# Substitutions in a minibinder against a DUF2007 protein

The target was a DUF2007 domain-containing protein from Holophagaceae.

Target sequence: MKAVHEAINLREGNLIAVYLCEKGVPAEVRGGAHHSVRGELYNIRGLLPEVWVLDDADAPRAKAFVQDYLELLRKAPEGEPWTCPACGEVLEPQFQSCWKCQGERQA

Starting binder sequence: SQRELAREVRDMIAEMIRIMKRRAPTDELNELAERGMMVLKKARREGRSREVKKLASQLFETLVLLQMILVMRGRAAANQ

Here is the predicted structure of the unmutated complex.
């Protein structure tokens, strides 16, 4: 197993691991556990969750897939909304298909 | 209230992650996307607090991933 990404929180780590699995790269989230001391949560060394690939040979392409996802999210505020030609739903630029009718973006 | 809206968004995010991690069927993911978008639209329309705005951004990111999964599955099915 090999770490390919340090996530900012468990939500991001879980999303990336799900994405990698859907791309055919078995992955899991490790770390990010907190120790509770008097009601406060403390991160320990390895503070942030890490995304690990089960097969070390997958690490280069997994890192590339992670960057693709993060880049799409980073572009969100700069894109223009588009209108689904099938149902008329206005969609944010990061969506490649309509969430309502599953129509794909025409451009 | 803003606290109740924040809880609604947080709960939706958690449910979406749980369902996606178990590799739910495409029909279930389609329904989840619709539910998640309705919550996002509500949070964007009614959200005023920093917490709700942060959670809405997180829900948006979660929905983008869910849509990417649905697109990948749709293309795989078409190539069968």
């Amino acid at each position: 197993m090999k770490a390919v990404h340090e996530a900012i929180n468990l939500r991001e780590g879980n999303l990336i691991a799900v994405y990698l699995c859907e791309k055919g790269v078995p992955a899991e989230v490790r770390g990010g556990a907190h120790h509770s001391v008097r009601g406060e949560l403390y991160n320990i060394r390895g503070l942030l969750p890490e995304v690990w690939v089960l097969d070390d040979a997958d690490a280069p392409r997994a890192k590339a897939f992670v960057q693709d996802y993060l880049e799409l999210l980073r572009k969100a505020p700069e894109g223009e909304p588009w209108t689904c030609p099938a149902c008329g739903e206005v969609l944010e630029p990061q969506f490649q298909s309509c969430w309502k009718c599953q129509g794909e973006r025409q451009a | 209230s803003q606290r109740e809206l924040a809880r609604e968004v947080r709960d939706m995010i958690a449910e979406m992650i749980r369902i996606m991690k178990r590799r739910a069927p495409t029909d279930e993911l389609n329904e989840l996307a619709e539910r998640g978008m309705m919550v996002l639209k509500k949070a964007r329309r009614e959200g005023r607090s920093r917490e709700v705005k942060k959670l809405a951004s997180q829900l948006f990111e979660t929905l983008v991933l869910l849509q990417m999964i649905l697109v990948m599955r749709g293309r795989a099915a078409a190539n069968q």

All structures and binding outcomes described here were predicted by computation rather than measured.

## Trial 1: Ala33Gln/Gln67Asp/Gly74Arg

Binder Ala33, in helix 2, only grazed target Trp99. In helix 3, Gln67 lay against the target's Phe95–Ser97 loop and hydrogen-bonded to its backbone, while Gly74 had no lasting partner. Applied to this binder, the substitutions were predicted to be beneficial, and the variant became the incumbent.

Gln33 rested on Trp99, Asp67 kept the backbone bonds and added a bond to Ser97, and Arg74 reached Ser97 and Gln102. Fuller engagement of this loop probably helped, though the credit could not be divided.

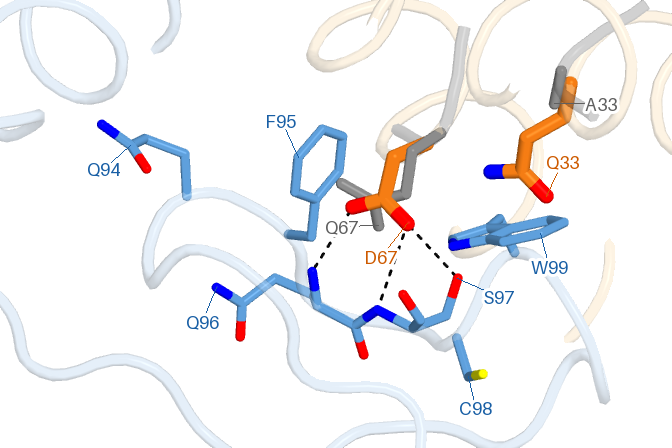
Gln67Asp and Ala33Gln beside target Gln94–Trp99, with old side chains gray, new ones orange and target residues blue. In every panel, a dashed line is a polar contact in that particular model; the text follows the consensus of the predictions, so the two can differ.

## Trial 2: Glu34Ile/Met37Ile

Binder Glu34 and Met37 both leaned on target Trp99 from helix 2. For predicted binding, the pair of substitutions was inconsequential, and the incumbent stayed. Both isoleucines still touched Trp99, suggesting that its broad ring could accept differently shaped neighbors.

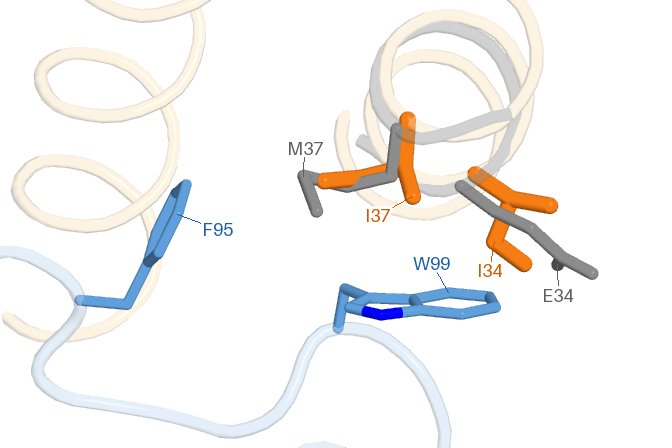
Met37Ile and Glu34Ile with target Phe95 and Trp99.

## Trial 3: Leu65Trp

Binder Leu65, in helix 3, nestled among target Leu15, Val18, Tyr19 and Tyr69. When tryptophan was introduced, the modelled complex was far weaker, and the substitution was dropped. The binder adopted a different pose, with Trp65 against target Pro77 and Glu92. The original hydrophobic site probably had no room for so large a ring.

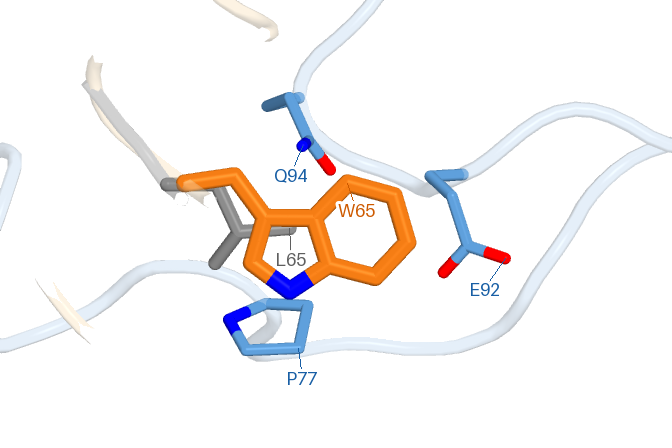
Leu65Trp with target Pro77, Glu92 and Gln94, the old binder laid onto the new pose.

## Trial 4: Glu34Arg/Gln58Glu

Binder Glu34 touched target Trp99, and Gln58, in helix 3, touched target Arg11. It seemed that these substitutions left predicted affinity higher, and the variant became the incumbent.

Both new residues kept the same partners, so contacts alone did not explain the gain. Arginine can stack favorably on an aromatic ring, and glutamate complements the charge of Arg11, although no salt bridge appeared. Either could have contributed.

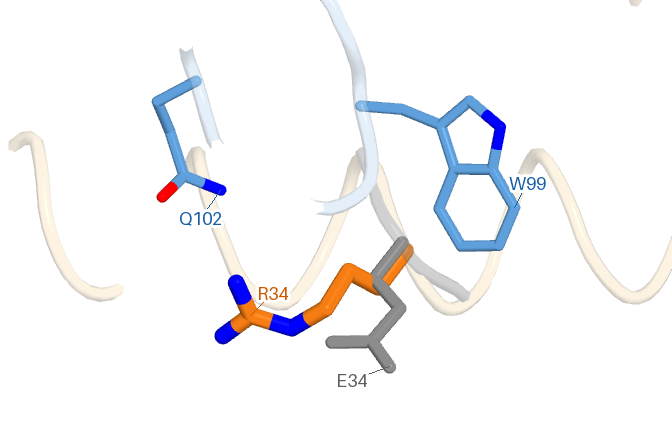
Glu34Arg with target Trp99 and Gln102.

## Trial 5: Gln33Ile/Asp67Leu/Arg75His

Binder Gln33 rested on target Trp99, Asp67 hydrogen-bonded to target Gln96 and Ser97, and Arg75 formed a salt bridge with target Glu104. The substituted binder was a weaker predicted hit than the incumbent and was set aside.

Ile33 stayed on Trp99. Leu67 touched Phe95 and Trp99 but lost the hydrogen bonds, and His75 offered Glu104 a hydrogen bond in place of the salt bridge. Added hydrophobic contact apparently failed to repay the polar losses.

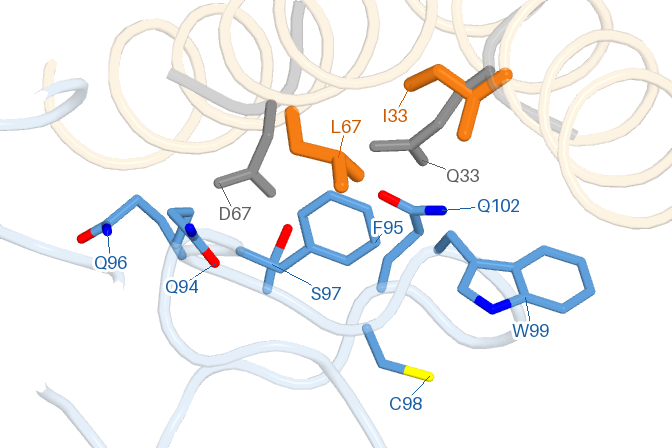
Asp67Leu and Gln33Ile with target Gln94–Trp99 and Gln102.

## Trial 6: Asp27Glu/Glu61Asp

Binder Asp27, in helix 2, had no regular target partner. Glu61, in helix 3, lay along target Arg11 in a salt bridge, touched Leu73 and made a backbone hydrogen bond to Tyr69. Applied to the incumbent, the substitutions were predicted to be detrimental, and neither was kept.

Glu27 remained out of contact. Asp61 preserved the salt bridge but no longer lay along Arg11, making the shorter acid the likelier cause.

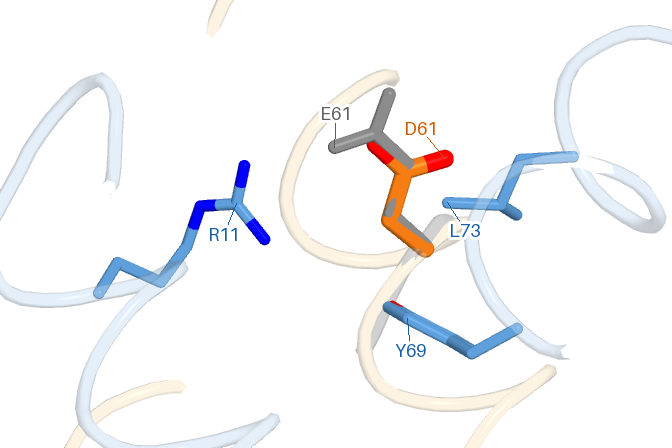
Glu61Asp with target Arg11, Tyr69 and Leu73.

## Trial 7: Lys21Gln/Phe60Leu/Ile69Thr

Binder Lys21, in helix 1, touched target Val18. In helix 3, Phe60 covered target Glu92, Gln94 and Phe95, and Ile69 met target Glu22. For predicted binding, the combination was harmful, so the incumbent stood.

All three replacements kept their partners, leaving the cause unclear. Leucine and threonine offer less nonpolar surface than the residues they replaced, which may have loosened the fit.

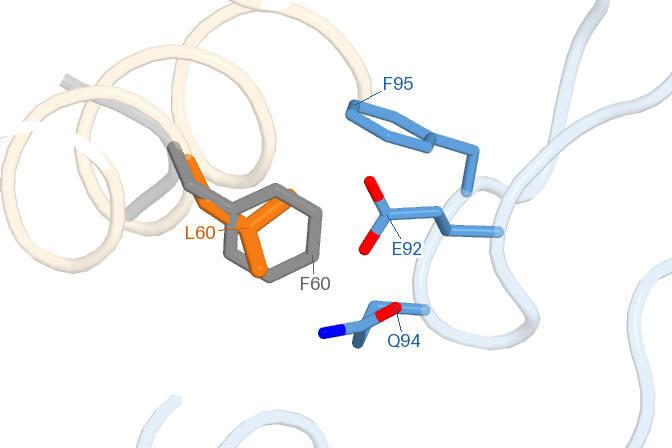
Phe60Leu with target Glu92, Gln94 and Phe95.

## Trial 8: Lys41Asn/Arg74Lys

Binder Lys41, in helix 2, formed a salt bridge with target Glu89 and lay against Trp99, while Arg74 touched target Gln102. When the substitutions were introduced, the predicted complex was weaker, and they were discarded.

Asn41 lost the salt bridge and scarcely reached Trp99, whereas Lys74 hydrogen-bonded to the Gln102 backbone. Losing length and charge at position 41 was the more plausible explanation.

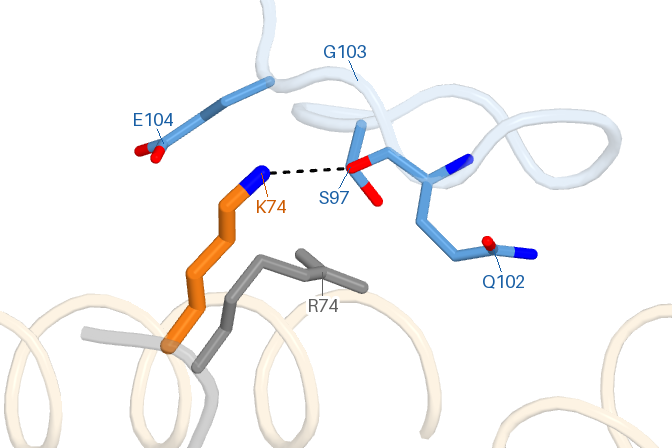
Arg74Lys with target Ser97, Gln102, Gly103 and Glu104.

## Trial 9: Lys21Pro/Glu58Gln

Binder Lys21 touched target Val18, and Glu58 touched target Arg11. It seemed that the substitutions left predicted affinity much lower, and the incumbent was retained.

Both positions kept their partners, but binder Ile13 and Ile17 lost contact with Arg11. Proline lacks the backbone hydrogen that a helix needs and may have distorted helix 1. Removing the negative charge beside Arg11 could have added to the cost.

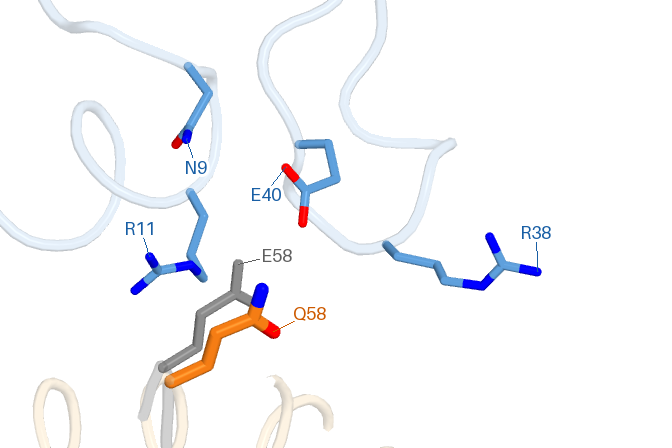
Glu58Gln with target Asn9, Arg11, Arg38 and Glu40.

## Trial 10: Ile13Phe/Arg73Tyr/Arg74Gln

Binder Ile13, in helix 1, touched target Arg11. In helix 3, Arg73 formed a salt bridge with target Glu22, and Arg74 met target Gln102. The substituted binder was a far weaker predicted hit than the incumbent and went no further.

Phe13 still touched Arg11, Tyr73 made only a hydrogen bond to Glu22, and Gln74 bonded to the Gln102 backbone. Removing positive charge near target Glu22 and Glu104 probably hurt, although the bulkier Phe13 could not be ruled out.

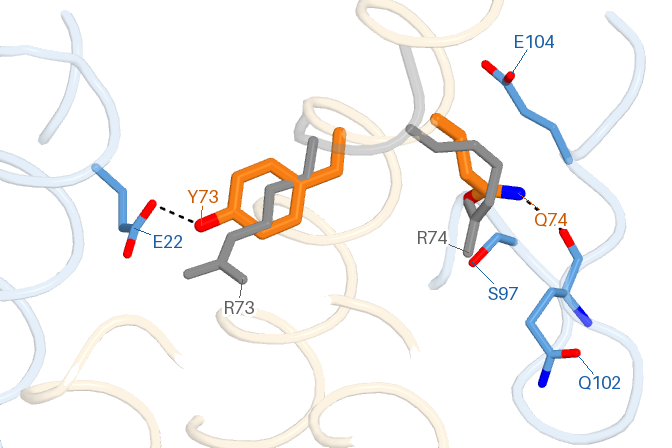
Arg74Gln and Arg73Tyr with target Glu22, Ser97, Gln102 and Glu104.

## Trial 11: Arg44Ile/Glu58Asp/Glu61Asp

Binder Arg44, in helix 2, formed a salt bridge with target Glu92, while Glu58 and Glu61 both met target Arg11. Applied together, the substitutions were predicted to be neutral, so the incumbent remained.

Ile44 made no lasting contact, but both aspartates lay against Arg11 and formed salt bridges with it. The new bridge from Asp58 may have offset losses elsewhere.

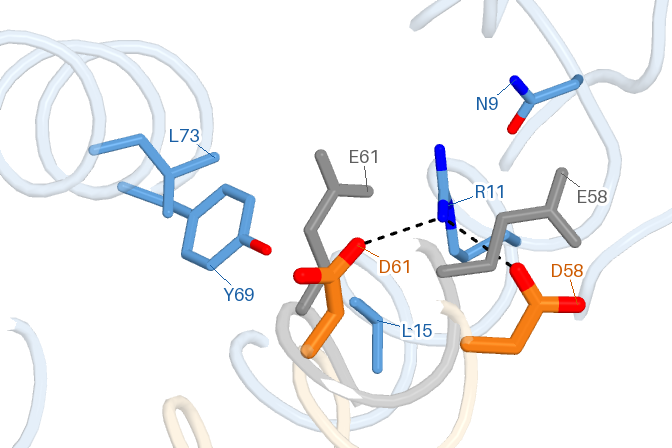
Glu61Asp and Glu58Asp with target Asn9, Arg11, Leu15, Tyr69 and Leu73.

## Trial 12: Glu61Asp

Binder Glu61, which engaged target Arg11, Tyr69 and Leu73, was now shortened alone. For predicted binding, the substitution was harmful and was not adopted.

As in trial 6, Asp61 kept the salt bridge but lost its close packing with Arg11. Glutamate's extra methylene probably supplied that fit. Aspartate had been tolerated only in trial 11, where the packing survived alongside other substitutions.

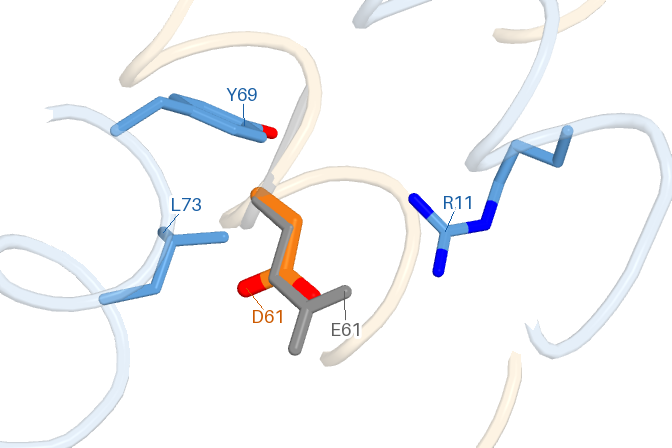
Glu61Asp with target Arg11, Tyr69 and Leu73.

## Trial 13: Arg23Lys/Asp67Ser/Ile69Val

Binder Arg23, in the loop after helix 1, and Ile69 both touched target Glu22, while Asp67 bonded to target Gln96 and Ser97. When the substitutions were introduced, the modelled complex was weaker, and the incumbent stayed.

Lys23 lost contact, Val69 still met Glu22, and Ser67 retained only part of the hydrogen-bond network. Each side chain was smaller, so several modest losses may have accumulated.

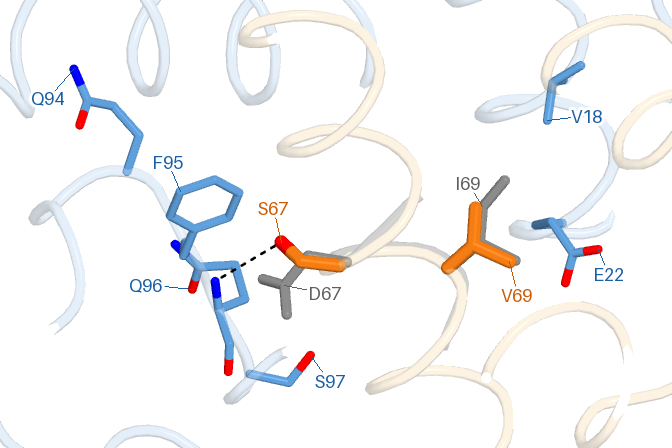
Asp67Ser and Ile69Val with target Val18, Glu22 and Gln94–Ser97.

## Trial 14: Gln33Ile

Binder Gln33 rested on target Trp99. It seemed that isoleucine here left predicted affinity lower, and it was not carried forward.

Ile33 also touched Trp99, so the contacts gave no clear reason. A branched side chain may have fitted this side of the ring less well than flexible glutamine. This substitution could therefore have accounted for some of the loss in trial 5.

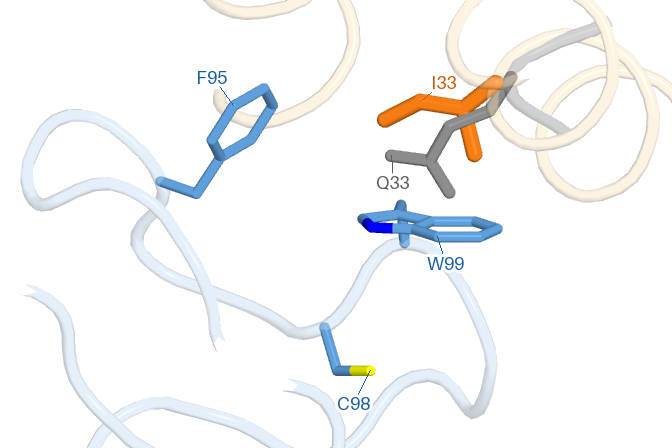
Gln33Ile with target Phe95, Cys98 and Trp99.

## Trial 15: Thr62Phe

Binder Thr62, in helix 3, touched target Leu15. The binder with phenylalanine was a stronger predicted hit than the incumbent and replaced it.

Phe62 covered target Asn14 as well as Leu15, and binder Lys21 gained contact with target Cys21, though Ile13 and Ile17 left Arg11. The ring probably buried surface on the target helix that small, polar threonine had left open.

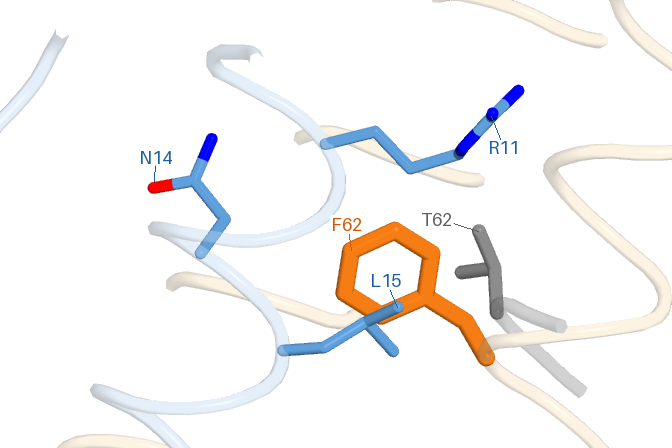
Thr62Phe with target Arg11, Asn14 and Leu15.

## Trial 16: Arg34Tyr

Binder Arg34 lay against target Trp99. Applied to the incumbent, tyrosine was predicted to be neutral, and arginine was kept. Tyr34 made the same contact, suggesting that positive charge was not essential here.

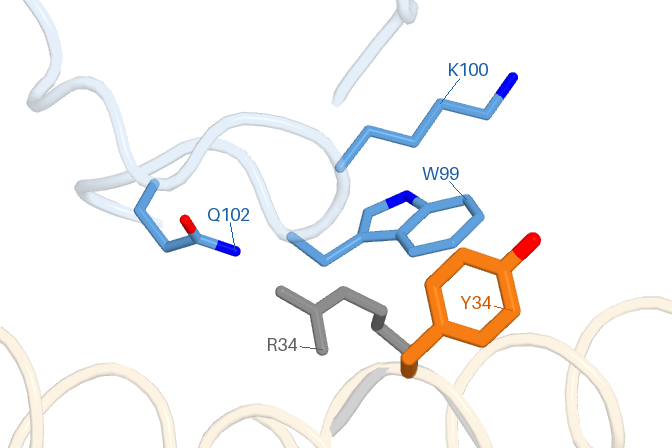
Arg34Tyr with target Trp99, Lys100 and Gln102.

## Trial 17: Lys21Leu/Lys41Arg

Binder Lys21 touched target Val18 and Cys21, while Lys41 engaged target Glu89 and Trp99. For predicted binding, the substitutions were inconsequential, leaving the incumbent in place.

Leu21 met target Ala17 and Val18, and Arg41 kept the Glu89 salt bridge without touching Trp99. Nonpolar contact at position 21 and positive charge at 41 apparently sufficed.

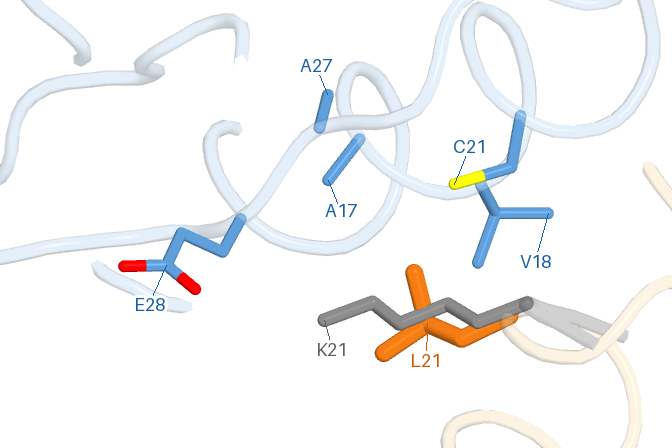
Lys21Leu with target Ala17, Val18, Cys21, Ala27 and Glu28.

## Trial 18: Lys21Arg/Arg44Glu/Arg74Lys

Binder Lys21 touched target Val18 and Cys21, and Arg44 paired with target Glu92. Arg74 by now hydrogen-bonded to target Ser97 and formed a salt bridge with Glu104. When the substitutions were introduced, the predicted complex was about as tight as before, and the incumbent was retained.

Arg21 additionally reached target Glu28 and the Ala27 backbone. Glu44 lost contact, and Lys74 bonded to the Gln102 backbone while merely touching Glu104. Gains may have balanced losses, or the lost salt bridges may have mattered little.

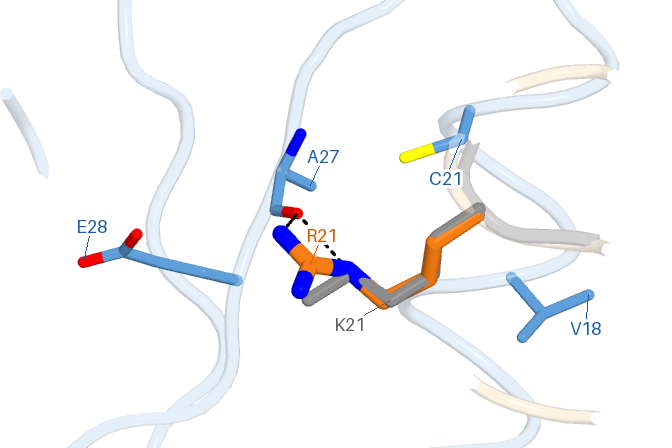
Lys21Arg with target Val18, Cys21, Ala27 and Glu28.

## The final design

The best design came from trial 15 and carried Ala33Gln/Glu34Arg/Gln58Glu/Thr62Phe/Gln67Asp/Gly74Arg. It was predicted to bind far better than the starting binder, with a confidently modelled interface.

Final binder sequence: SQRELAREVRDMIAEMIRIMKRRAPTDELNELQRRGMMVLKKARREGRSREVKKLASELFEFLVLLDMILVMRRRAAANQ

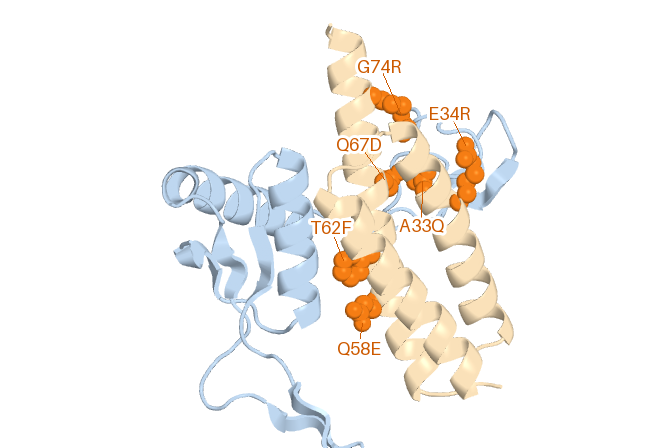
The final complex, with the target pale blue, the binder pale orange and side chains that differ from the start as orange spheres.

## What the predictions favor for this target

Binder helix 3 carried most of the interface. Against the target helix bearing Asn14, Leu15 and Val18, the predictions favored phenylalanine at binder position 62 but leucine at 65, where tryptophan upset the pose. Beside target Arg11 they favored acids at 58 and 61, with glutamate preferred at 61 unless other positions also changed.

On the target's Phe95–Trp99 loop, the best design placed binder Phe60 against Phe95, hydrogen-bonding Asp67 at the backbone, and Gln33 on Trp99, where isoleucine fared worse. Binder position 34 accepted arginine or tyrosine. Long, positive side chains at binder positions 41, 73, 74 and 75 appeared to suit target Glu89, Glu22 and Glu104, while the salt bridge from 44 seemed more expendable.

The predictions argued against proline at binder position 21, smaller side chains at 60 and 69, and the loss of polar bonds at 67 or positive charge near those glutamates, although these lessons came only from combined substitutions.